# An antibody Fv against a Lachnospiraceae winged helix-turn-helix protein

## The starting design and its pose

The target was a winged helix-turn-helix domain-containing protein from Lachnospiraceae, possibly just one domain of it. All structures and binding changes here came from a computational model assessing predicted interfaces, and none was measured.

Target sequence: MPVHLASQFFTLLYLFQHLSWVLSQSAIYEAVWKEPGDKCGSAVVNVVSQIRRKIGDEYIETVVGSGYRFAG

Starting Fv: VH: EVKLEESGGGLVQPGGSMKLSCVASGITIGLSLMSWVRQSPEKGLEWVAEIKIGLPTAATHYAASVKGRFTISRDDSKSSVYLQMNNLRPEDTGIYYCTTDYLLPPDKRYWGQGTSLTVSS VL: DIVLTQSPASLAVSLGQRATISCRASESIDADYGALLNWFQQRPGQPPKLLIYAASNLGSGVPARFSGSGSGTDFSLNIHPMEEDDTAMYFCQQEYKKTVTFGGGTKLEIK

Here is the predicted structure of the unmutated complex.
Amino acid sequence: MPVHLASQFFTLLYLFQHLSWVLSQSAIYEAVWKEPGDKCGSAVVNVVSQIRRKIGDEYIETVVGSGYRFAG
Amino acid sequence: EVKLEESGGGLVQPGGSMKLSCVASGITIGLSLMSWVRQSPEKGLEWVAEIKIGLPTAATHYAASVKGRFTISRDDSKSSVYLQMNNLRPEDTGIYYCTTDYLLPPDKRYWGQGTSLTVSS
Amino acid sequence: DIVLTQSPASLAVSLGQRATISCRASESIDADYGALLNWFQQRPGQPPKLLIYAASNLGSGVPARFSGSGSGTDFSLNIHPMEEDDTAMYFCQQEYKKTVTFGGGTKLEIK
């Protein structure tokens, strides 16, 4: 499975594996896409939006200016 | 083989009620957002309702045209999704499809064959 | 709700040629979030089938002669080369935020 096709699952998994940690967009991008985080663009924002569409808004918290955290 | 099988459609008078069922086989639905989409010659394809993955509570959303009249629910242990439709109107007439939208892989967009609903006097 | 306007409503294309179908959204559906626009094929008597997801990604088992492109408000589905089995209705779909809407459809036929 190419990473770009599985990015929603791997992003959710990465956030869950680091429960309570705020993970920056670039850190998530590097961990999931396996590329330098400065190439992230809007990729992580888009993937988090897709995850929230499927599981609801209450599980992934946006920490403004910092990144995302699994809030469960 | 993956199969979504809708049932419960038929002829009903305006103001009546009907419950649609969708049973999945060959795949589990627990990690899928599930939706109902209807199709008619007059309006084409129209999204009706969706129910999210339950972790453990599954949020629901509805098209404005059916909100307050329709209720979507899921029973993952039975691989089933339901659409309770109350106070039916002629404009609810169409073929109703059950659809999937998975986290992994994101291209698992299965549709059933549809079940026909006619709301007419 | 976001209105998706497809053009043309009907299109006839010779075998081997290129078919292009446009989908225009009434507001931007993905300026900063990637493309939340999908394309479906519906052959007569069948349910819709996913062709393209997220504007440009091929669905499982979809031939490479199908391609999608676009962003913001303007999206296209391309079929090249056109084959006889491609005679169908084609629909775009957006799933931006909490609402889902479909385009009105384009009937594609062999000329």

H: and L: mark the binder's heavy and light chains, and unprefixed residues belong to the target. Numbering is sequential along each chain and follows no antibody scheme.

The Fv sat over the end of a target helix carrying Arg53 and Lys54. H:Glu50 and L:Glu95 formed salt bridges with Arg53, and H:Asp101 with both residues. CDR-H2 ran past Ile55 to Tyr59, CDR-H3 reached the N-terminal helix at Ala6 and Phe9, and CDR-L1 lay against Asn46 and Gln50. The starting design served as the first lead.

## The heavy-chain loops and CDR-L3

For H:Leu103 to Ser, the model predicted impaired binding to the target. This CDR-H3 leucine had packed on Lys54, and the mutant could not be placed reliably. A small polar serine probably covers too little of the lysine's hydrocarbon stem.

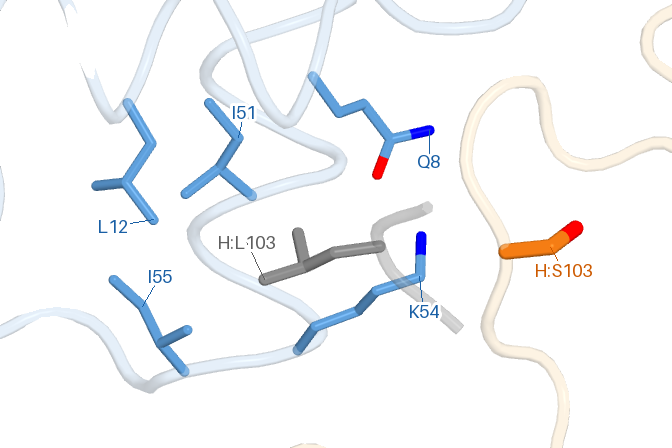
H:Leu103 to Ser overlaid on the earlier pose near Gln8, Ile51 and Lys54, with the old side chain gray, the new one orange and target residues blue. Throughout, dashed lines are the polar contacts of just the one model drawn; the text follows the consensus of the predictions, so the two can differ.

Next to the current lead, the mutant with H:Leu33 to Phe, H:Leu55 to Ile and H:Leu103 to Ile was predicted to bind worse. H:Leu33 in CDR-H1 had rested on Arg53 and Lys54, H:Leu55 in CDR-H2 on Ile55 and Tyr59, and H:Leu103 on Lys54. No dependable pose emerged. All three positions stayed hydrophobic, which suggests that shape mattered at one or more.

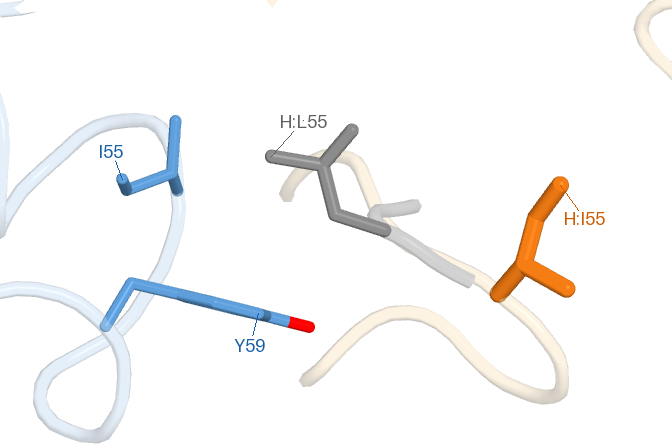
H:Leu55 to Ile overlaid on the earlier pose, beside Ile55 and Tyr59.

Against the current lead, H:Ile53 to Glu was expected to lose on binding. This CDR-H2 isoleucine had made a backbone-to-backbone hydrogen bond with Lys54 and packed on Lys54 and Ile55. The mutant's placement was uncertain. Glutamate could in principle keep that bond, so a charge in a nonpolar contact was the likelier problem.

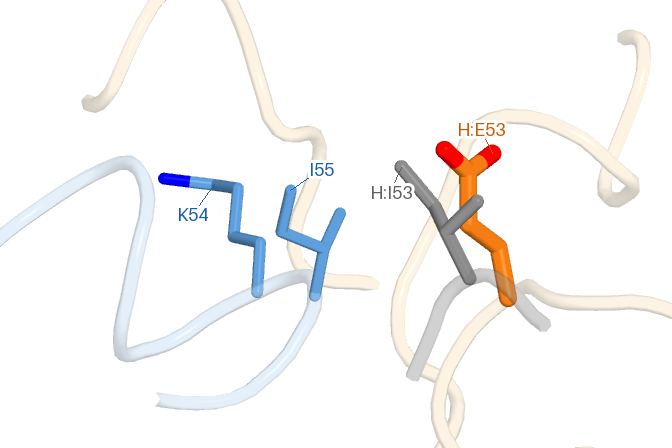
H:Ile53 to Glu, with Lys54 and Ile55.

H:Tyr102 to Trp, L:Glu95 to Leu and L:Lys97 to Val were together flagged as a possible loss of predicted affinity. H:Tyr102 in CDR-H3 had only grazed Lys54, and L:Lys97 in CDR-L3 only Arg53. With no settled pose, the cause stayed open, though leucine could not replace the salt bridge from L:Glu95 to Arg53.

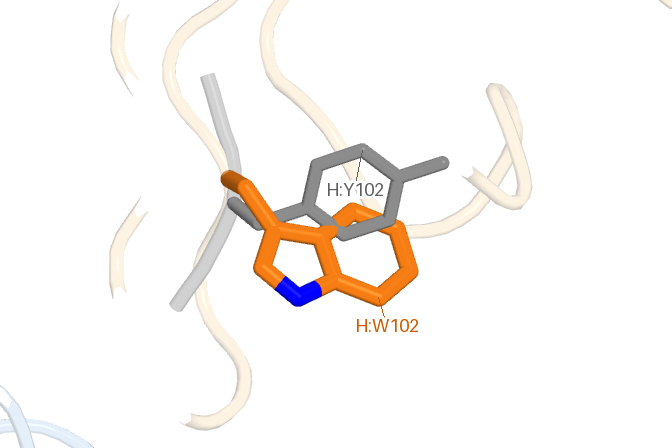
H:Tyr102 to Trp, with no target residue near enough to draw.

With H:Leu55 to Ile and L:Lys98 to Asp, the modelled complex formed more readily. The isoleucine kept the leucine's packing on Ile55 and Tyr59 and its backbone hydrogen bond to Tyr59. L:Lys98 in CDR-L3 had just brushed Asp57, whereas the aspartate formed another salt bridge with Arg53, despite lying near the like charge of Asp57. That bridge plausibly helped, although neither mutation was tested alone. L:Leu36 also gained contact with Arg53, and this mutant became the current lead.

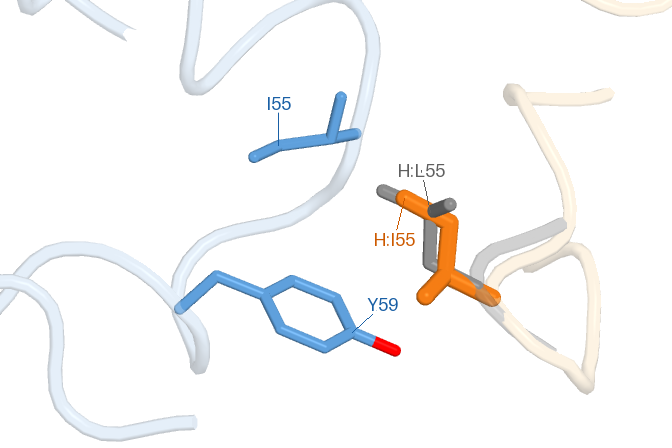
H:Leu55 to Ile, with Ile55 and Tyr59.

## Around Arg53 and Lys54

The model predicted severely impaired binding for H:Lys52 to Leu. Although close to the positive charge of Arg53, this CDR-H2 lysine had hydrogen-bonded to that residue's backbone and packed on Lys54 and Gly56. The mutant had no trustworthy pose. Exposed carbonyls at the end of a helix suit a positive hydrogen-bond donor, which leucine cannot supply.

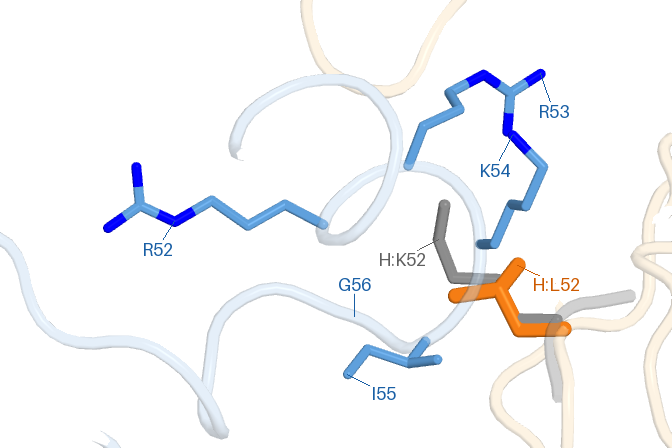
H:Lys52 to Leu, with the target from Arg52 to Gly56.

Compared with the current lead, the mutant with H:Leu33 to Tyr, H:Glu50 to Asp and H:Leu103 to Gly was predicted to bind far worse. The leucines had covered Arg53 and Lys54, and H:Glu50 in CDR-H2 had paired with Arg53. Tyrosine added bulk, aspartate shortened the acid's reach and glycine removed a side chain. The pose was unresolved, and any of these could have contributed.

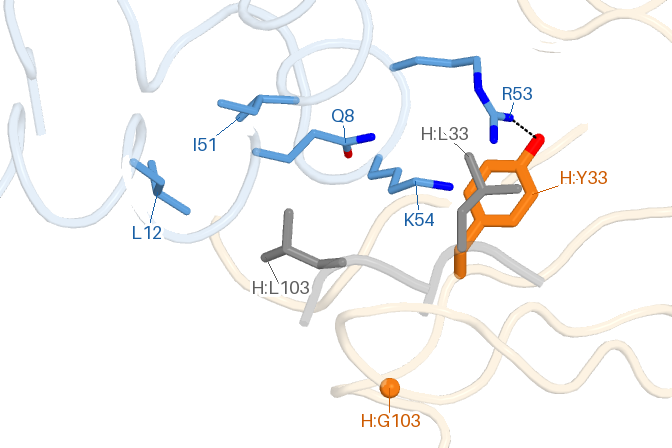
H:Leu33 to Tyr and H:Leu103 to Gly, with Gln8, Leu12, Ile51, Arg53 and Lys54.

H:Ile53 to Glu combined with H:Pro105 to Trp was expected to lose heavily to the current lead. The isoleucine had packed on Lys54 and Ile55, and the CDR-H3 proline on Ala6. The model found no convincing arrangement. The glutamate had already been unfavorable alone, and the tryptophan's share was unclear.

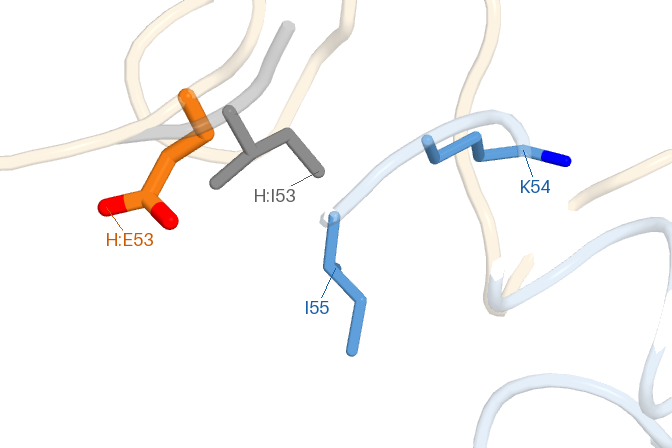
H:Ile53 to Glu overlaid on the earlier pose, beside Lys54 and Ile55.

H:Ile53 to Trp was flagged for a possible drop in predicted affinity. Tryptophan kept the backbone bond with Lys54 and the packing on Ile55, but no longer packed on Lys54. New contacts from H:Lys52 to Arg52 and Arg53, and from H:Leu103 to Gln8, apparently did not compensate. Together with the glutamate result, this suggested a preference for a compact hydrophobic side chain.

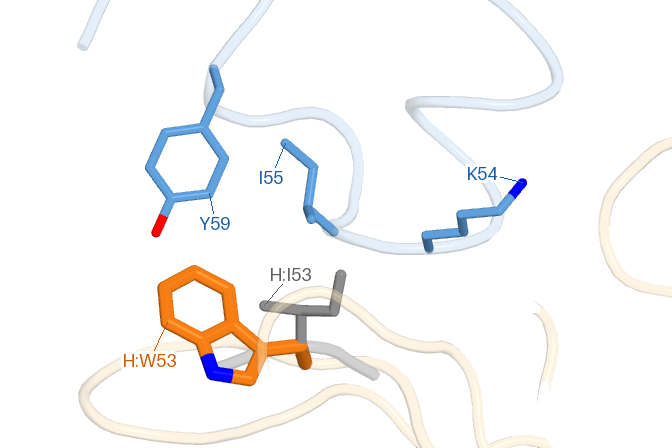
H:Ile53 to Trp, with Lys54, Ile55 and Tyr59.

After H:Glu50 to Ser, the modelled complex formed much less readily. The glutamate had made a salt bridge with Arg53, and serine has neither the charge nor the length for one. No firm pose remained even with the light-chain acids still present, so this bridge was probably central.

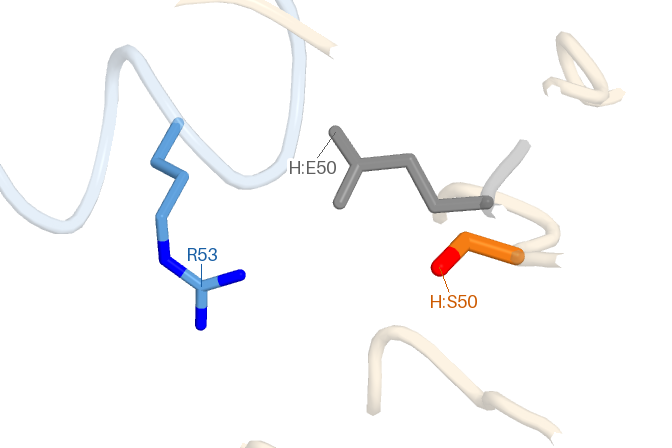
H:Glu50 to Ser, with Arg53.

## The flanks of the helix and the light chain

For H:Ile55 to Val, H:Leu103 to Ala and L:Tyr53 to Arg together, the prediction was impaired binding. The original side chains had packed on Ile55 and Tyr59, on Lys54, and on Gln50, respectively. Two mutations trimmed hydrophobic surface, and the third put a positive charge in the framework facing a basic helix. The pose was too uncertain to tell these effects apart.

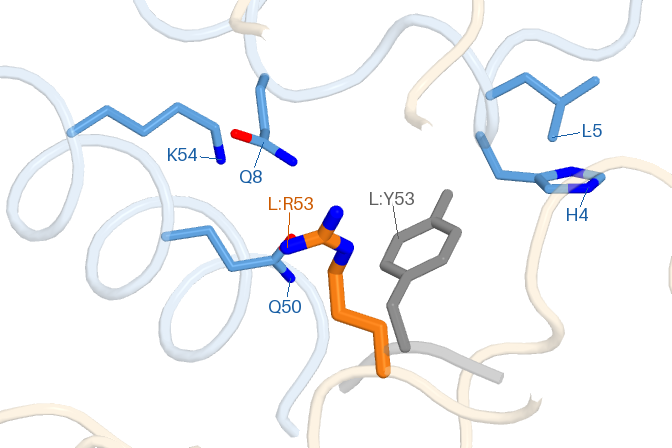
L:Tyr53 to Arg, with His4, Leu5, Gln8, Gln50 and Lys54.

Beside the current lead, the mutant with H:Leu103 to Glu, L:Leu36 to Phe and L:Leu58 to Phe was predicted to bind much worse. H:Leu103 had lain on Lys54 and L:Leu36 in CDR-L1 on Ser49, Gln50 and Arg53, while L:Leu58 in CDR-L2 had no consistent contact. No reliable pose was found. A charge among the nonpolar residues near Lys54, or crowding at L:36, may have been responsible.

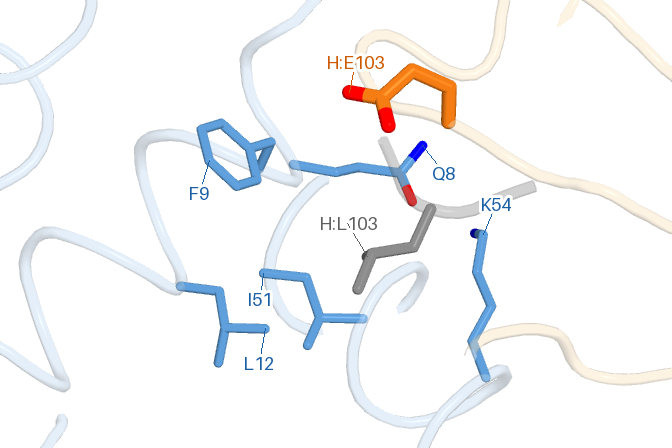
H:Leu103 to Glu overlaid on the earlier pose, with Gln8, Phe9, Leu12, Ile51 and Lys54.

Against the current lead, H:Lys52 to Leu with H:Ile55 to Pro and L:Tyr33 to Gly was expected to lose by a wide margin. The lysine had bonded to the Arg53 backbone, while the backbones of H:Ile55 and of L:Tyr33 in CDR-L1 had bonded to Tyr59 and Ser49. Proline lacks a backbone NH and glycine loosens a loop, but the H:52 mutation alone had been enough for a large predicted loss. The pose was again indeterminate.

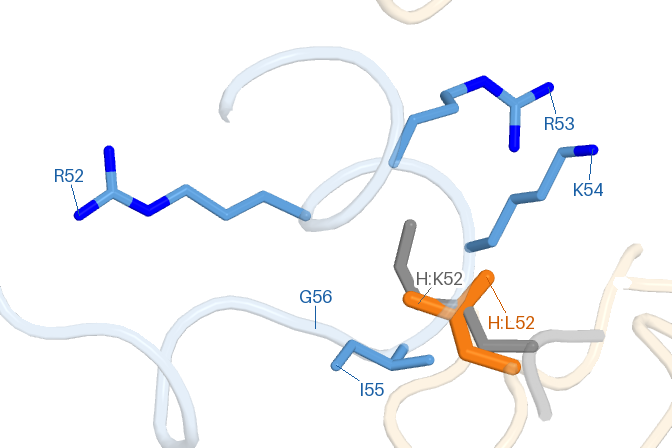
H:Lys52 to Leu, with Arg52, Arg53, Lys54, Ile55 and Gly56.

L:Tyr53 to Leu was flagged as a possible gain in predicted affinity. The tyrosine had packed on Gln50, which the leucine scarcely reached, so the local contact did not explain the result. Elsewhere, H:Asp107 gained packing on Ala6 and hydrogen bonds to the backbone of Ser7 and Gln8, while L:Asp98 was no longer close to Asp57. The benefit may therefore have been indirect. This mutant became the current lead.

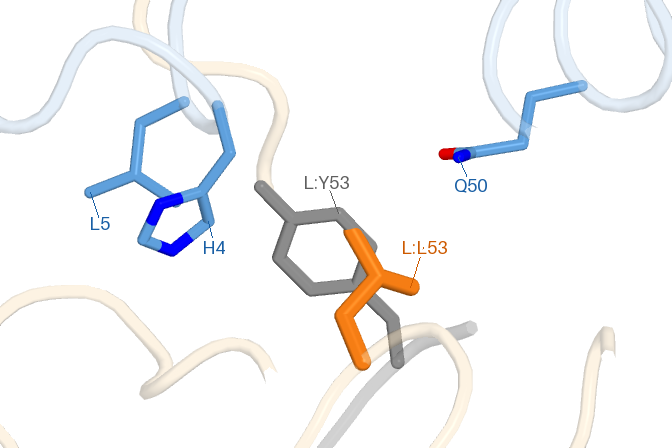
L:Tyr53 to Leu, with His4, Leu5 and Gln50.

## The two ends of the target chain

With H:Pro56 to Arg, the modelled complex formed more readily. The CDR-H2 proline had made no lasting contact. Arginine packed on Tyr59 and Gly72, hydrogen-bonded through its own backbone to Tyr59, and bonded to the backbone of Gly72. Its length and the backbone NH that proline lacks probably both helped. The pose shifted, bringing H:Leu103 onto Phe9 and H:Pro105 onto Leu5, and the mutant became the current lead.

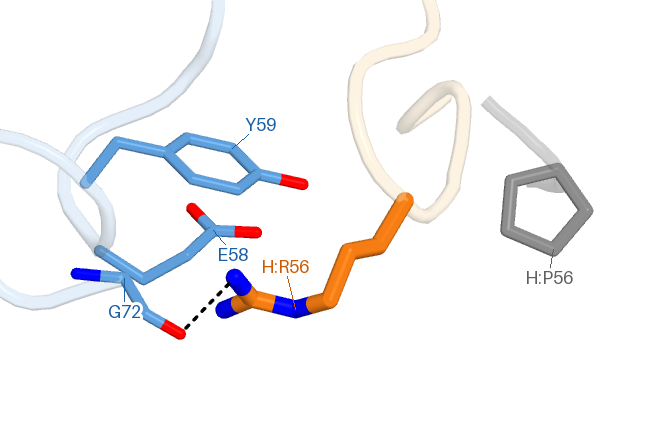
H:Pro56 to Arg, with the old binder overlaid on the new pose near Glu58, Tyr59 and Gly72.

The model predicted strongly impaired binding for H:Leu103 to Phe with L:Gly34 to Asn. Phenylalanine kept the leucine's contacts with Phe9 and Lys54 and added Gln8, Leu12 and Ile51. The CDR-L1 asparagine packed on Asn46, which glycine had hardly touched. The only contact lost was the packing of H:Arg56 on Gly72, so the contacts explained little. Crowding by the ring or strain from replacing glycine were both possible.

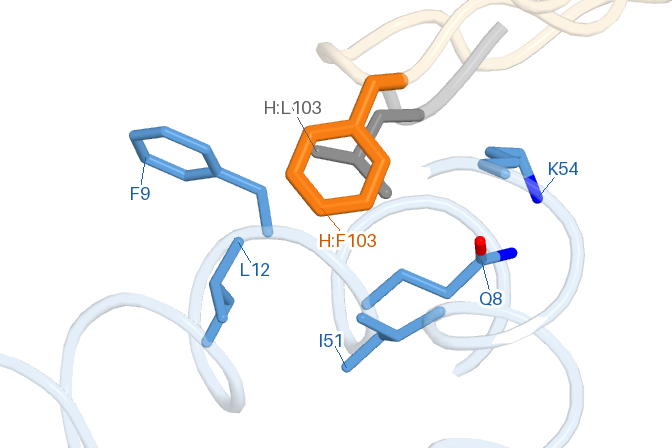
H:Leu103 to Phe, with Gln8, Phe9, Leu12, Ile51 and Lys54.

Next to the current lead, the mutant with H:Tyr102 to Ser, H:Pro105 to Ser and L:Leu53 to Tyr was predicted to bind better. H:Ser102 touched the target only lightly, as the tyrosine had, and H:Ser105 gave up the proline's packing on Leu5 and Ala6. The restored L:Tyr53 skimmed Leu5 and Gln50, where leucine had by then no steady contact. H:Leu103 traded Phe9 for Ile51, H:Pro106 gained Gln8, and H:Asp107 gained Leu5. CDR-H3 may have settled into a better fit, but no single mutation could be credited. This mutant became the current lead.

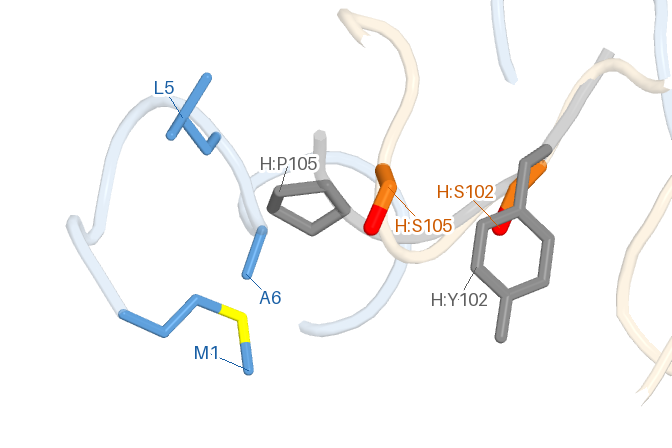
H:Pro105 to Ser and H:Tyr102 to Ser, with Met1, Leu5 and Ala6.

## The whole interface

That last mutant was the best design overall, with a confidently modelled interface and far better predicted binding than the start. It carried H:Leu55 to Ile, H:Pro56 to Arg, H:Tyr102 to Ser, H:Pro105 to Ser and L:Lys98 to Asp.

Final Fv: VH: EVKLEESGGGLVQPGGSMKLSCVASGITIGLSLMSWVRQSPEKGLEWVAEIKIGIRTAATHYAASVKGRFTISRDDSKSSVYLQMNNLRPEDTGIYYCTTDSLLSPDKRYWGQGTSLTVSS VL: DIVLTQSPASLAVSLGQRATISCRASESIDADYGALLNWFQQRPGQPPKLLIYAASNLGSGVPARFSGSGSGTDFSLNIHPMEEDDTAMYFCQQEYKDTVTFGGGTKLEIK

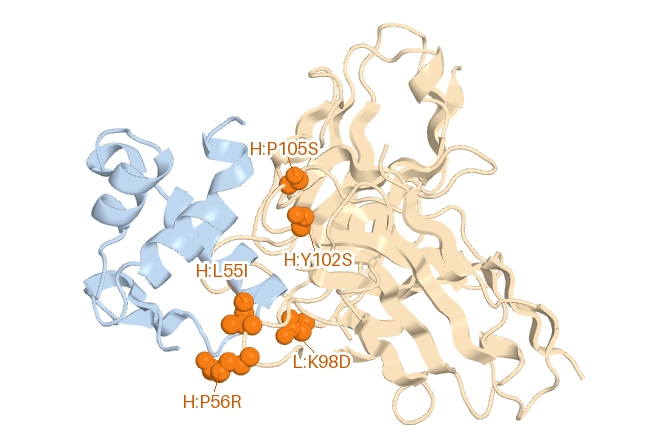
The final complex, with the target pale blue, the binder pale orange and side chains that differ from the start as orange spheres.

The predictions favored a binder built around Arg53 and Lys54. Arg53 took acids at H:Glu50, L:Glu95 and L:Asp98, with the clearest evidence for H:Glu50, and Lys54 paired with H:Asp101. H:Lys52 supplied a donor to the backbone at the helix end. Medium-sized aliphatic residues at H:33, H:53, H:55, H:103 and L:36 packed around this center, and arginine at H:56 extended the interface to Tyr59 and Gly72. H:Leu31 and H:Leu104 covered Phe9, while H:102 and H:105 accepted serine.

The predictions argued against removing the acid at H:50 or the donor at H:52, against a charged or bulky residue at H:53, and against a small polar one at H:103. Every mutant that replaced H:Leu103, or put an aromatic ring at H:33 or L:36, was also predicted to bind worse, although nearly all of those carried other mutations too.